Biochemist: The target is an FeS cluster biogenesis domain-containing protein from Alphaproteobacteria: MDKNIEITSNAQAHIAQVLKIDKARYFRITVLGGGCAGFQYKFDFDNSRNKDDIIIKSEKIEVIIDEISLNLIKGSKIDYVNELIGSSFKITNPQASSSCGCGTSFSI

The starting nanobody, numbered sequentially rather than by an antibody scheme, is: QLQLVESGGGLVQAGGSLRLSCTASGSTYLMGWFRQGPGKEREFVAVIGVSSGITYYVDSVKGRFTISRDNAKNTLYLQMNSLKSEDTAVYYCAALEESYSNFLYWGKGTRVTVSS

This is the structural model for those sequences.
């Protein structure tokens, strides 16, 4: 079964550039309990892994995520898009029943 | 380090019920249950947001299991009803600590055996 997340080539390229600038090794995805829709995405750039982090290797980057967060967002697509007002990450989470704001908060 | 202590496992007949408990020694923002059946990989069961109370379940347990939390006691619960033999597993409590590191911590597990 495909239980991982998809990170598009555009998103990987952007993340790789930030990792280079910040001199970091890993892109960390965390789901926080909170926000207007009940859960929030958090992105970090880290040099180290926690013991039980899950590593998702893609062509350009390595992603780390804890197992709880992974189960909340598995099957999601993370893209980096250009829109009229600027460039941003776009997250399509098939498990989400609603979102609020710029898609940084979701409910299931 | 955050400590998670599970209890409530046991032997139960199919169709029966059990309630699992997990007490956390520190502050958390997500808590959940996982399980590992004989010869299987550990699988997700349910999660609850500590402040929001919003829950999410794997499809195979929806309508049968209820995750809940008593914030005053810092205790996570899993009410398991209509148990099936396929629910036989070691059940693990897991939590994300509110600390800077966002470490995922695991309990030792509590065994649930469902007899047919």
């Amino acid at each position: 079964m495909d239980k991982n997340i998809e990170i598009t080539s555009n998103a990987q390229a952007h993340i790789a550039q930030v990792l280079k600038i910040d001199k970091a090794r890993y892109f960390r995805i965390t789901v926080l309990g909170g926000g207007c829709a009940g859960f929030q995405y958090k992105f970090d750039f880290d040099n180290s892994r926690n013991k039980d982090d899950i590593i998702i290797k893609s062509e350009k980057i390595e992603v780390i995520i804890d197992e709880i967060s992974l189960n909340l967002i598995k099957g999601s697509k993370i893209d980096y898009v250009n829109e009229l007002i600027g460039s941003s990450f776009k997250i399509t989470n098939p498990q989400a029943s609603s979102s609020c704001g710029c898609g940084t908060s979701f409910s299931i | 380090q955050l400590q998670l202590v599970e209890s409530g496992g046991g032997l139960v007949q199919a169709g029966g019920s059990l309630r699992l408990s997990c007490t956390a020694s520190g502050s958390t923002y997500l808590m959940g249950w996982f399980r590992q059946g004989p010869g299987k990989e550990r699988e997700f069961v349910a999660v609850i947001g500590v402040s929001s109370g919003i829950t999410y379940y794997v499809d195979s347990v929806k309508g049968r299991f209820t995750i809940s939390r008593d914030n005053a006691k810092n205790t996570l619960y899993l009410q398991m009803n209509s148990l099936k033999s396929e629910d036989t597993a070691v059940y693990y409590c897991a939590a994300l600590e509110e600390s800077y590191s966002n470490f995922l911590y695991w309990g030792k597990g509590t065994r649930v055996t469902v007899s047919s």

Structural biologist: Every structure we discuss, and every gain, loss or tie, is computed rather than measured.

Biochemist: Take Val47Thr + Ala94Pro + Leu96Lys. The binder's Val47 rests on target Ile68 and Leu72, Ala94 grazes Ile68, and Leu96 meets target Asp66. Is this variant predicted to be the better binder?

Structural biologist: No, predicted comparable, so the start remains our working design. Lys96 forms a salt bridge with Asp66 and Pro94 settles against Ile68, but Thr47 leaves Ile68. Gains and losses may cancel.

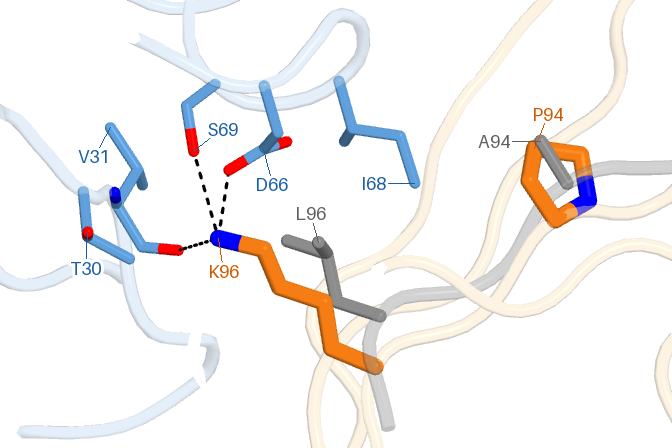
Leu96Lys and Ala94Pro near target Asp66 and Ile68, with old side chains gray, new ones orange and target residues blue. Only one of the repeated predictions is pictured each time, with dashes for its possible hydrogen bonds; only those that persist from model to model count as bonds in the text.

Biochemist: Binder Phe103 lies against Asn50 in a target loop. How does Phe103Arg change affinity?

Structural biologist: It probably raises it greatly, and this becomes the working design. Arg103 still lies against Asn50, so the contacts don't explain the gain. A flexible, charged side chain may suit this polar loop better than an aromatic ring.

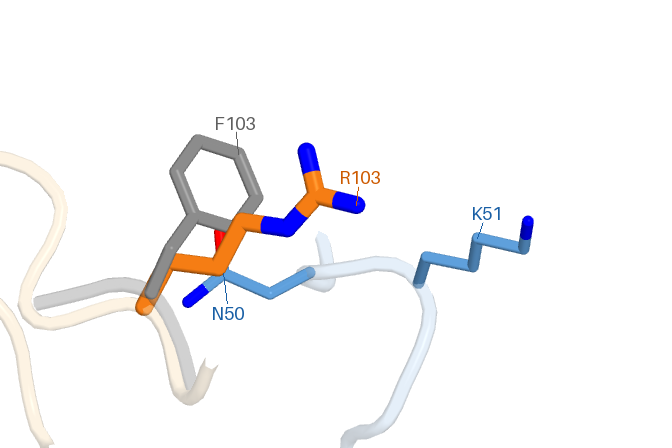
Phe103Arg beside target Asn50 and Lys51.

Biochemist: Does Leu30Ser + Gly49Ile + Glu98Asp impair binding? Leu30 contacts target Phe39 and Ile68, Gly49 skims target Gly33 and Phe39, and Glu98 has no steady partner.

Structural biologist: Yes, predicted binding is severely impaired, and the binder can't be placed reliably. Serine may strip away needed hydrophobic contact, though no swap is isolated here.

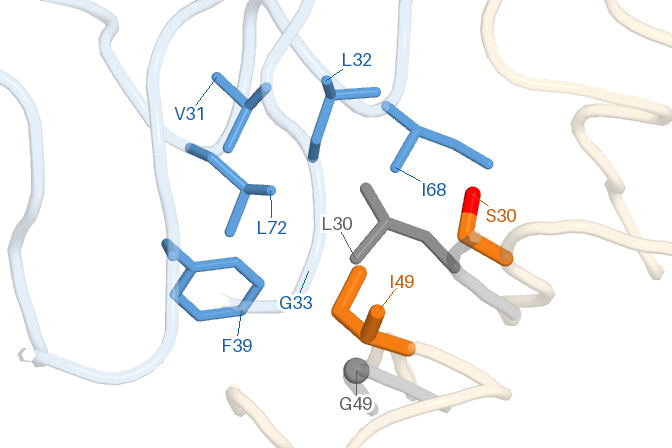
Leu30Ser and Gly49Ile near target Gly33, Phe39 and Ile68.

Biochemist: Tyr29 leans on target Leu32, Ala95 brushes target Ile68, and Leu104 spans target Asp66, Glu67 and Ile68. Could Tyr29Val + Ala95Tyr + Leu104Met weaken the interaction?

Structural biologist: Yes, it likely weakens it, although binder Asn102 gains a hydrogen bond to target Lys42. Met104 keeps leucine's partners, Tyr95 still only brushes Ile68, and Val29 scarcely reaches Leu32. That thinner packing may contribute.

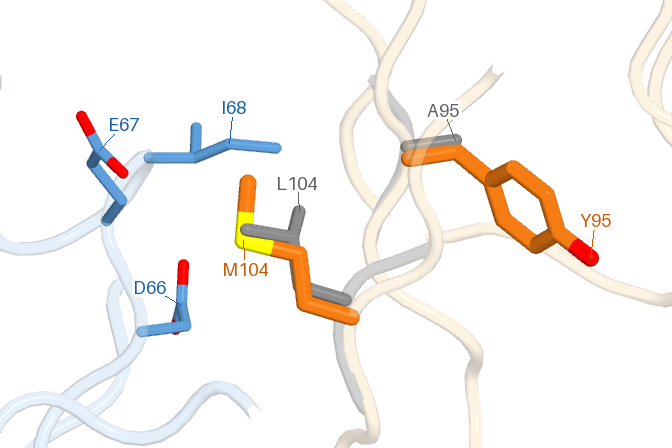
Leu104Met and Ala95Tyr beside target Asp66, Glu67 and Ile68.

Biochemist: Leu96 touches target Asp66, while binder Glu97 and Glu98 make no lasting contact. If we swap in Leu96Lys + Glu97Asp + Glu98Asp, does the binder hold on any differently?

Structural biologist: Yes, its predicted hold is weaker. Lys96 makes a salt bridge with Asp66 and hydrogen bonds to target Ser69 and the Val31 backbone, so the contacts don't account for the drop. Perhaps desolvating lysine is costly, or the shorter acids disturb the binder's loop.

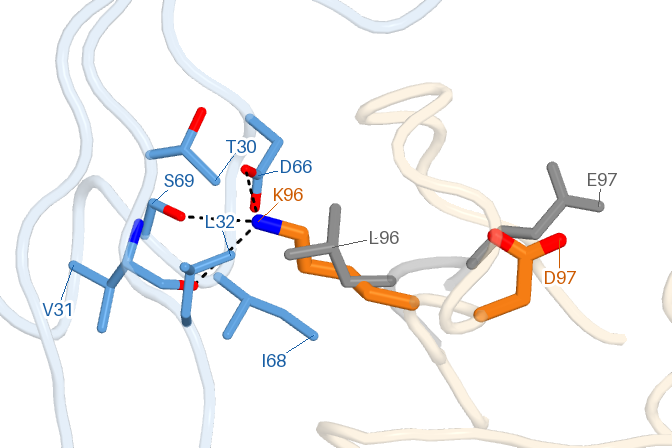
Leu96Lys and Glu97Asp near target Val31, Asp66 and Ser69.

Biochemist: Binder Gly32 grazes target Ile68, Ser52 hydrogen-bonds to the target's Gly38 backbone, and Arg103 meets target Asn50. Is Gly32Tyr + Ser52Asn + Arg103Asn predicted to be the better binder?

Structural biologist: No, predicted far worse, with no dependable binding geometry. Giving up the favorable arginine may hurt, and tyrosine may not fit where glycine sits, but their effects can't be separated.

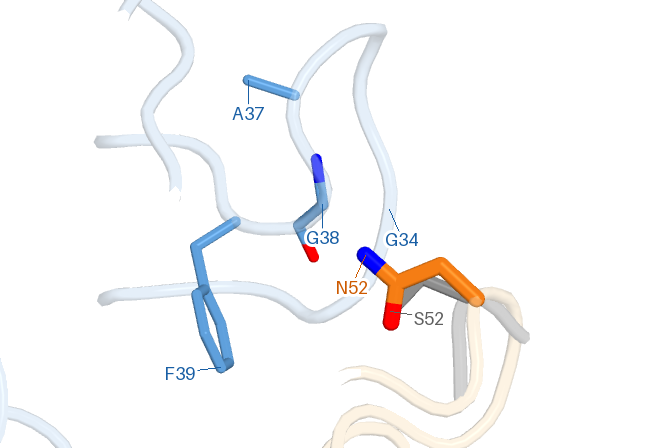
Ser52Asn, laid onto the earlier design's pose, near target Gly38 and Phe39.

Biochemist: So Ser52 still sits against target Gly38, bonded to its backbone. How does Ser52Gln change affinity?

Structural biologist: It probably leaves it unchanged, and serine stays. Gln52 touches target Gly34 and hydrogen-bonds to the Gly35 backbone, apparently trading one foothold on this glycine-rich loop for another.

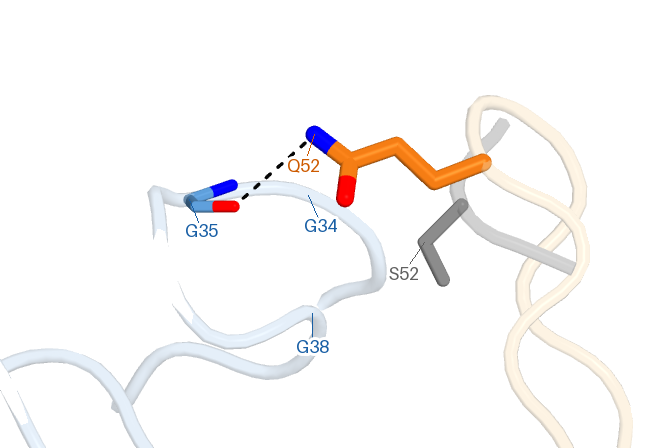
Ser52Gln beside target Gly34, Gly35 and Gly38.

Biochemist: Leu30 rests on target Phe39 and Ile68, Gly49 skims target Gly33 and Phe39, and Ser101's backbone bonds to target Asn50. Does Leu30Ile + Gly49Ile + Ser101Thr impair binding?

Structural biologist: No, predicted binding is left intact, though nothing is carried forward. Ile49 presses against Gly33 and Phe39, and Thr101 keeps the backbone bond. However, Ile30 loses Phe39 and binder Ser52 loses its bond to target Gly38, possibly offsetting the added packing.

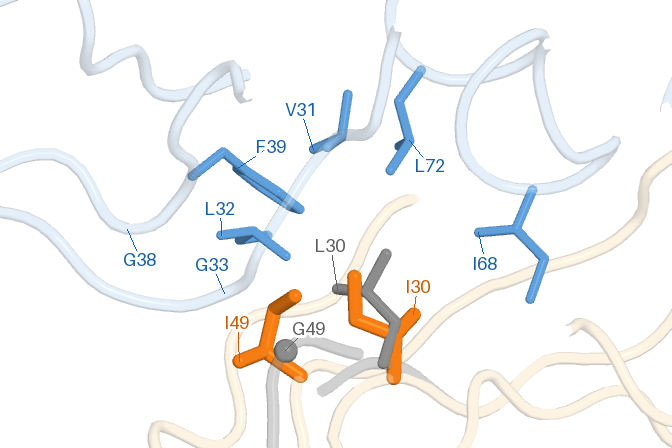
Leu30Ile and Gly49Ile near target Gly33, Phe39 and Ile68.

Biochemist: Could Tyr29Glu weaken the interaction? The tyrosine lies against Leu32 on a target strand.

Structural biologist: Unlikely; it should strengthen it, and Glu29 joins Arg103 in the working design. It keeps the Leu32 contact and hydrogen-bonds to the target's Gly33 backbone. Binder Ser51 and Ser52 also gain bonds to Gly33, while Ser101 loses its bond to target Asn50. Glycine leaves its backbone accessible, which plausibly rewards these polar partners.

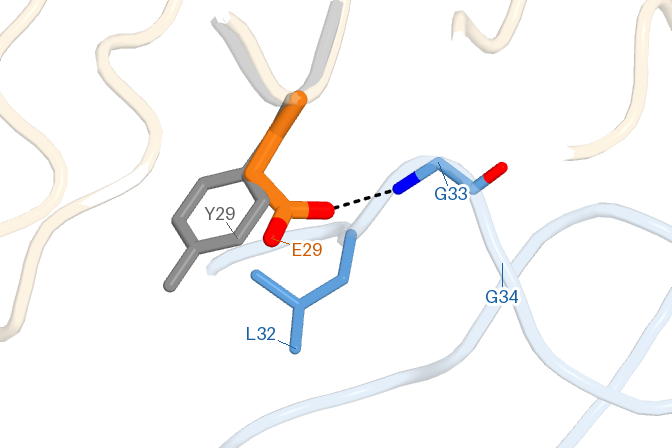
Tyr29Glu beside target Leu32, Gly33 and Gly34.

Biochemist: Glu29 now engages target Leu32 and Gly33, Ser101 hardly reaches target Asn50, and Leu104 covers target Asp66 through Ile68. With Glu29Leu + Ser101Tyr + Leu104Phe, does the binder hold on any differently?

Structural biologist: Yes, it is predicted to lose much of its hold, and its placement becomes uncertain. Leucine can't make glutamate's side-chain hydrogen bond, and either new ring might crowd the interface.

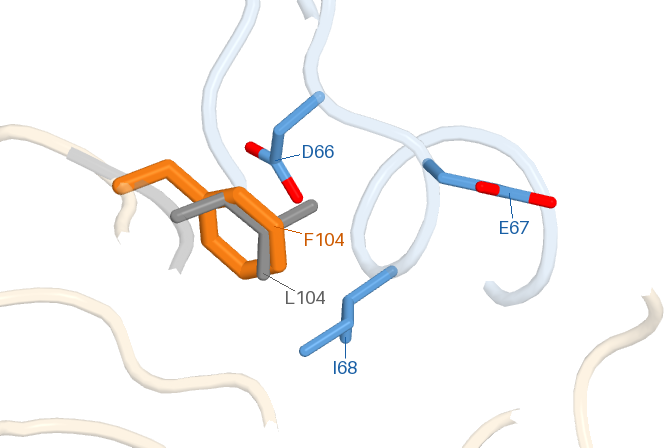
Leu104Phe near target Asp66, Glu67 and Ile68.

Biochemist: Leu30 currently touches target Gly33, Phe39 and Ile68. Is Leu30Ile alone predicted to be the better binder?

Structural biologist: No, predicted comparable, so leucine stays. Ile30 keeps those partners, although binder Val47 slips off Ile68. The site seems to accept either aliphatic shape at this size.

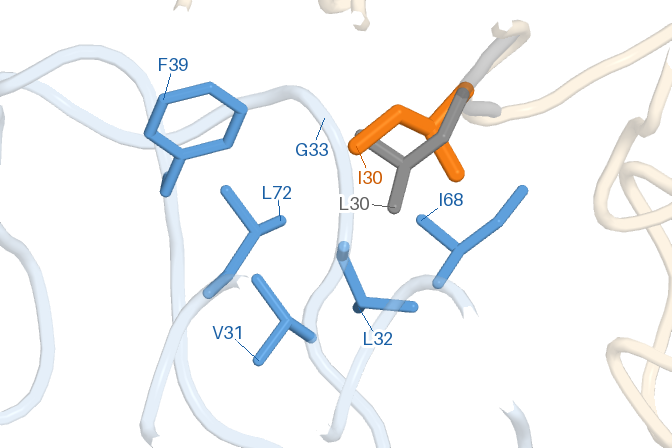
Leu30Ile among target Gly33, Phe39 and Ile68.

Biochemist: How does Glu29Asp + Gly49Ile + Ile54Asp change affinity? Glu29 holds target Leu32 and Gly33, Gly49 grazes target Gly33 and Phe39, and Ile54 covers target Gly38 and Phe39.

Structural biologist: It probably lowers it sharply. Asp29 keeps the Gly33 bond but loses Leu32. Ile49 meets Gly33 and Phe39 while binder Leu30 loses both, and Asp54 only brushes Gly38. Since Ile49 is tolerated in another combination, I suspect the aspartates, without being able to single one out.

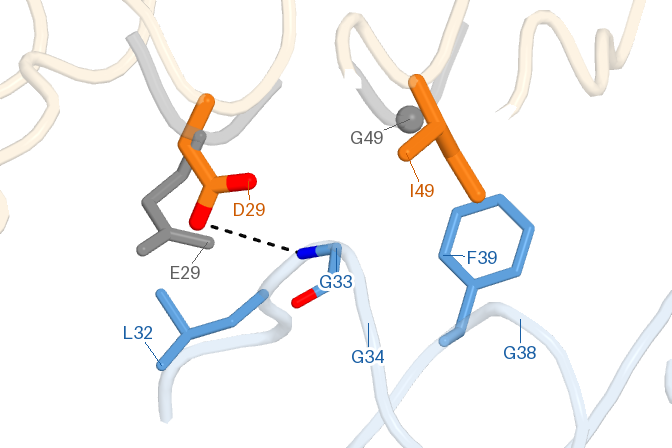
Glu29Asp and Gly49Ile near target Leu32, Gly33 and Phe39.

Biochemist: Does Ile54Arg, replacing that same isoleucine over target Gly38 and Phe39, impair binding?

Structural biologist: Yes, modelled binding is badly impaired. Arg54 keeps both contacts and reaches target Ser107, but binder Glu29 comes away from target Leu32 and Gly33, and Asn102 loses its bond to target Lys42. Accommodating a long, charged residue here may shift the binder off its other anchors.

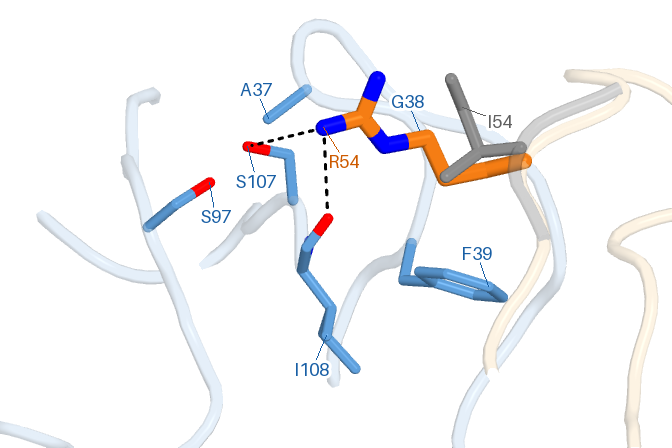
Ile54Arg near target Gly38, Phe39 and Ser107.

Biochemist: Binder Asn102 touches target Thr30 besides bonding to Lys42. Could Asn102Gly weaken the interaction?

Structural biologist: Yes, it likely does. Gly102 makes a backbone hydrogen bond to target Asn50, but the asparagine's contacts disappear, as does the bond from binder Tyr100's backbone to Lys42. Asparagine may brace this loop against the target's strands, whereas glycine lets it flex.

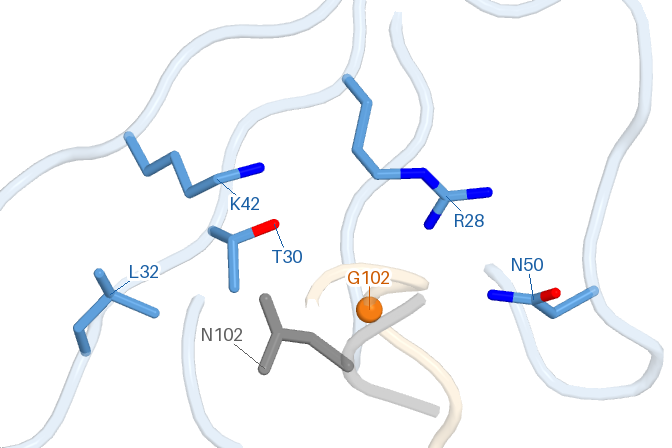
Asn102Gly near target Thr30, Lys42 and Asn50.

Biochemist: Gly49 has only glancing contact with target Gly33 and Phe39. If we swap in Gly49Tyr, does the binder hold on any differently?

Structural biologist: Yes, it is expected to hold less well. Tyr49 bonds to the target's Val31 backbone and contacts its Val31, Leu32, Gly33, Phe39 and Leu72. Yet binder Leu30 loses Gly33 and Phe39, and Glu29 loses its hydrogen bond. The ring seems to displace interactions worth more than those it adds.

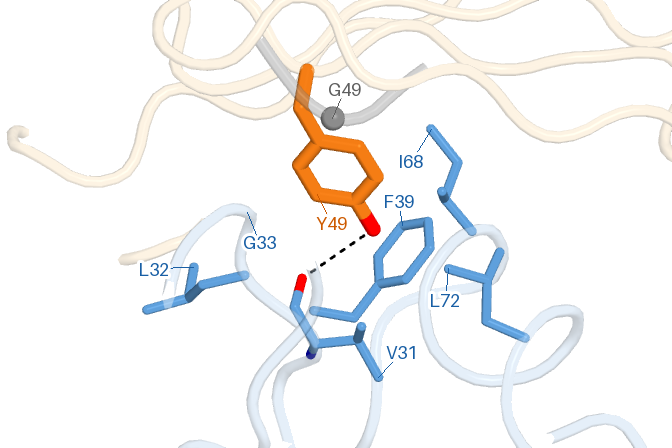
Gly49Tyr among target Val31, Gly33, Phe39 and Leu72.

Biochemist: Is Leu30Phe + Val47Asp + Leu96Val predicted to be the better binder? Leu30 sits on target Gly33, Phe39 and Ile68, Val47 on target Ile68 and Leu72, and Leu96 on target Asp66.

Structural biologist: No, predicted much worse, and no trustworthy arrangement emerges. Burying aspartate against the helix's hydrophobic face is a plausible cause, though the bulkier Phe30 or shorter Val96 could contribute.

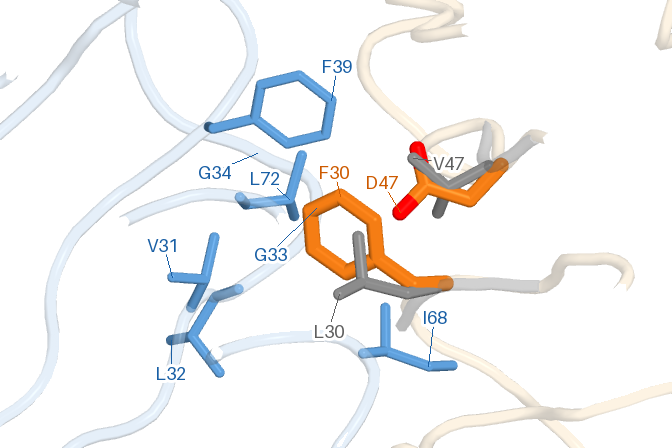
Leu30Phe and Val47Asp, laid onto the earlier design's pose, near target Phe39, Ile68 and Leu72.

Biochemist: How does Leu96Gln change affinity, given that the leucine rests against target Asp66?

Structural biologist: It probably leaves it about the same, so leucine remains. Gln96 hydrogen-bonds to Asp66 and the target's Val31 backbone, while binder Leu30, Ser51 and Ser52 lose contacts with target Gly33. A gain in one patch may be paid for in another.

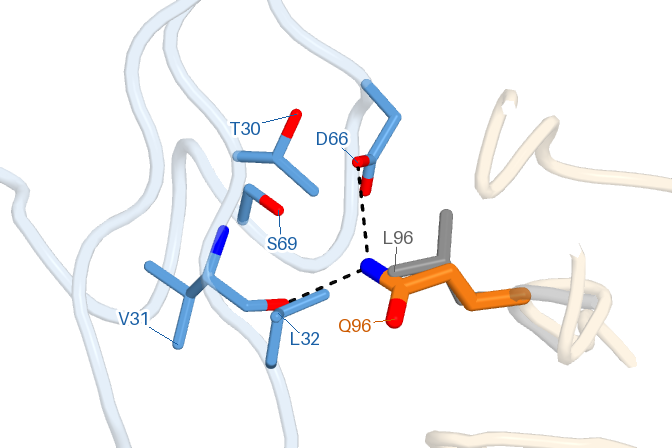
Leu96Gln near target Val31 and Asp66.

Biochemist: Leu104 lies across target Asp66, Glu67 and Ile68, where the helix begins. Could Leu104Arg weaken the interaction?

Structural biologist: Yes, it likely weakens it drastically, leaving no convincing bound position. The nearby acids might seem to invite arginine, but the site appears to need nonpolar packing against Ile68 more than an opposite charge.

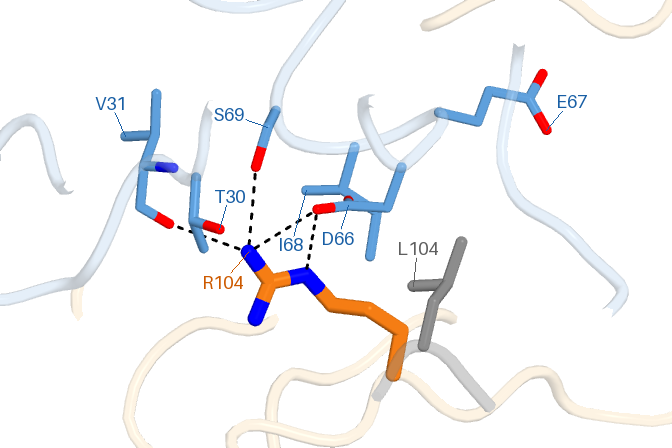
Leu104Arg beside target Asp66, Glu67 and Ile68.

Biochemist: Ser52 bonds to the target backbone at Gly33 and Gly38, and Ile54 covers target Gly38 and Phe39. Tyr56 touches target Leu72 and Ile108 and bonds to target Gln95. With Ser52Gln + Ile54Ser + Tyr56Ser, does the binder hold on any differently?

Structural biologist: Yes, it is predicted to hold on better, and all three swaps enter the working design. Gln52 meets target Gly34 and bonds to the Gly35 backbone. Ser54 keeps isoleucine's partners and adds a bond to the Gly38 backbone, while Ser56 retains only Ile108. Binder Ser101 regains its bond to target Asn50, although Glu29, Leu30 and Ser51 lose their Gly33 contacts.

Ser52Gln alone is neutral in an earlier design, so perhaps Ser54 helps by supplying the Gly38 bond that Gln52 gives up. Still, the credit belongs to the combination.

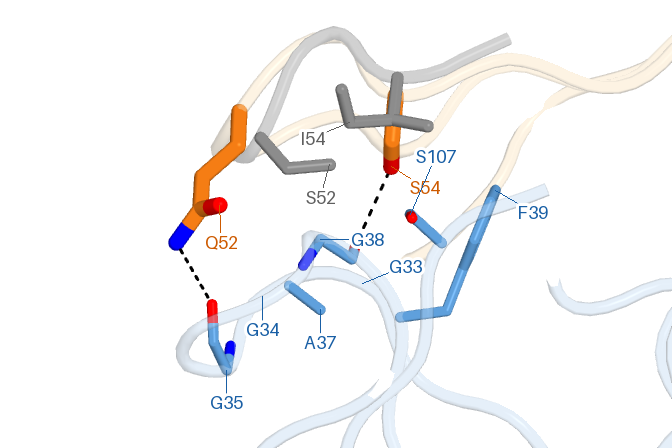
Ser52Gln and Ile54Ser near target Gly34, Gly35, Gly38 and Phe39.

Biochemist: Which design comes out best overall?

Structural biologist: The one carrying Tyr29Glu + Ser52Gln + Ile54Ser + Tyr56Ser + Phe103Arg. It has a confidently modelled interface and is predicted to bind far better than the start: QLQLVESGGGLVQAGGSLRLSCTASGSTELMGWFRQGPGKEREFVAVIGVSQGSTSYVDSVKGRFTISRDNAKNTLYLQMNSLKSEDTAVYYCAALEESYSNRLYWGKGTRVTVSS

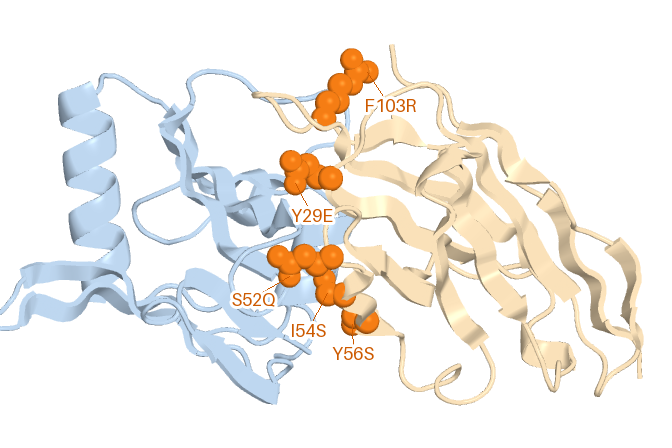
The whole final complex, with the target pale blue, the binder pale orange and side chains that differ from the start as orange spheres.

Biochemist: What does this target want from a binder, then?

Structural biologist: The predictions favor a hydrophobic center with polar edges. Binder Leu30, Phe34, Val47 and Leu104 surround target Ile68, with Leu30 extending to target Phe39 and Val47 to target Leu72. Modest aliphatic side chains suit positions 30, 47 and 104. Binder Phe44 meets target Asn71, while Trp106 touches target Glu67 and Arg42 forms a salt bridge with it, though these three and Phe34 are never varied.

At the edges, they favor Arg103 beside target Asn50, Asn102 bonded to target Lys42, and Glu29 against target Leu32. Uncharged polar residues at binder positions 52, 54 and 56 do well together, the first two bonding to the glycine-rich loop's backbone. Position 96 accepts leucine or glutamine.

They argue against arginine at 54 or 104, tyrosine at 49 and glycine at 102. Aspartate at 47 or 54 and serine at 30 also look risky, on evidence from combined swaps only. Extra contacts often bring no predicted benefit here when they cost the binder existing ones.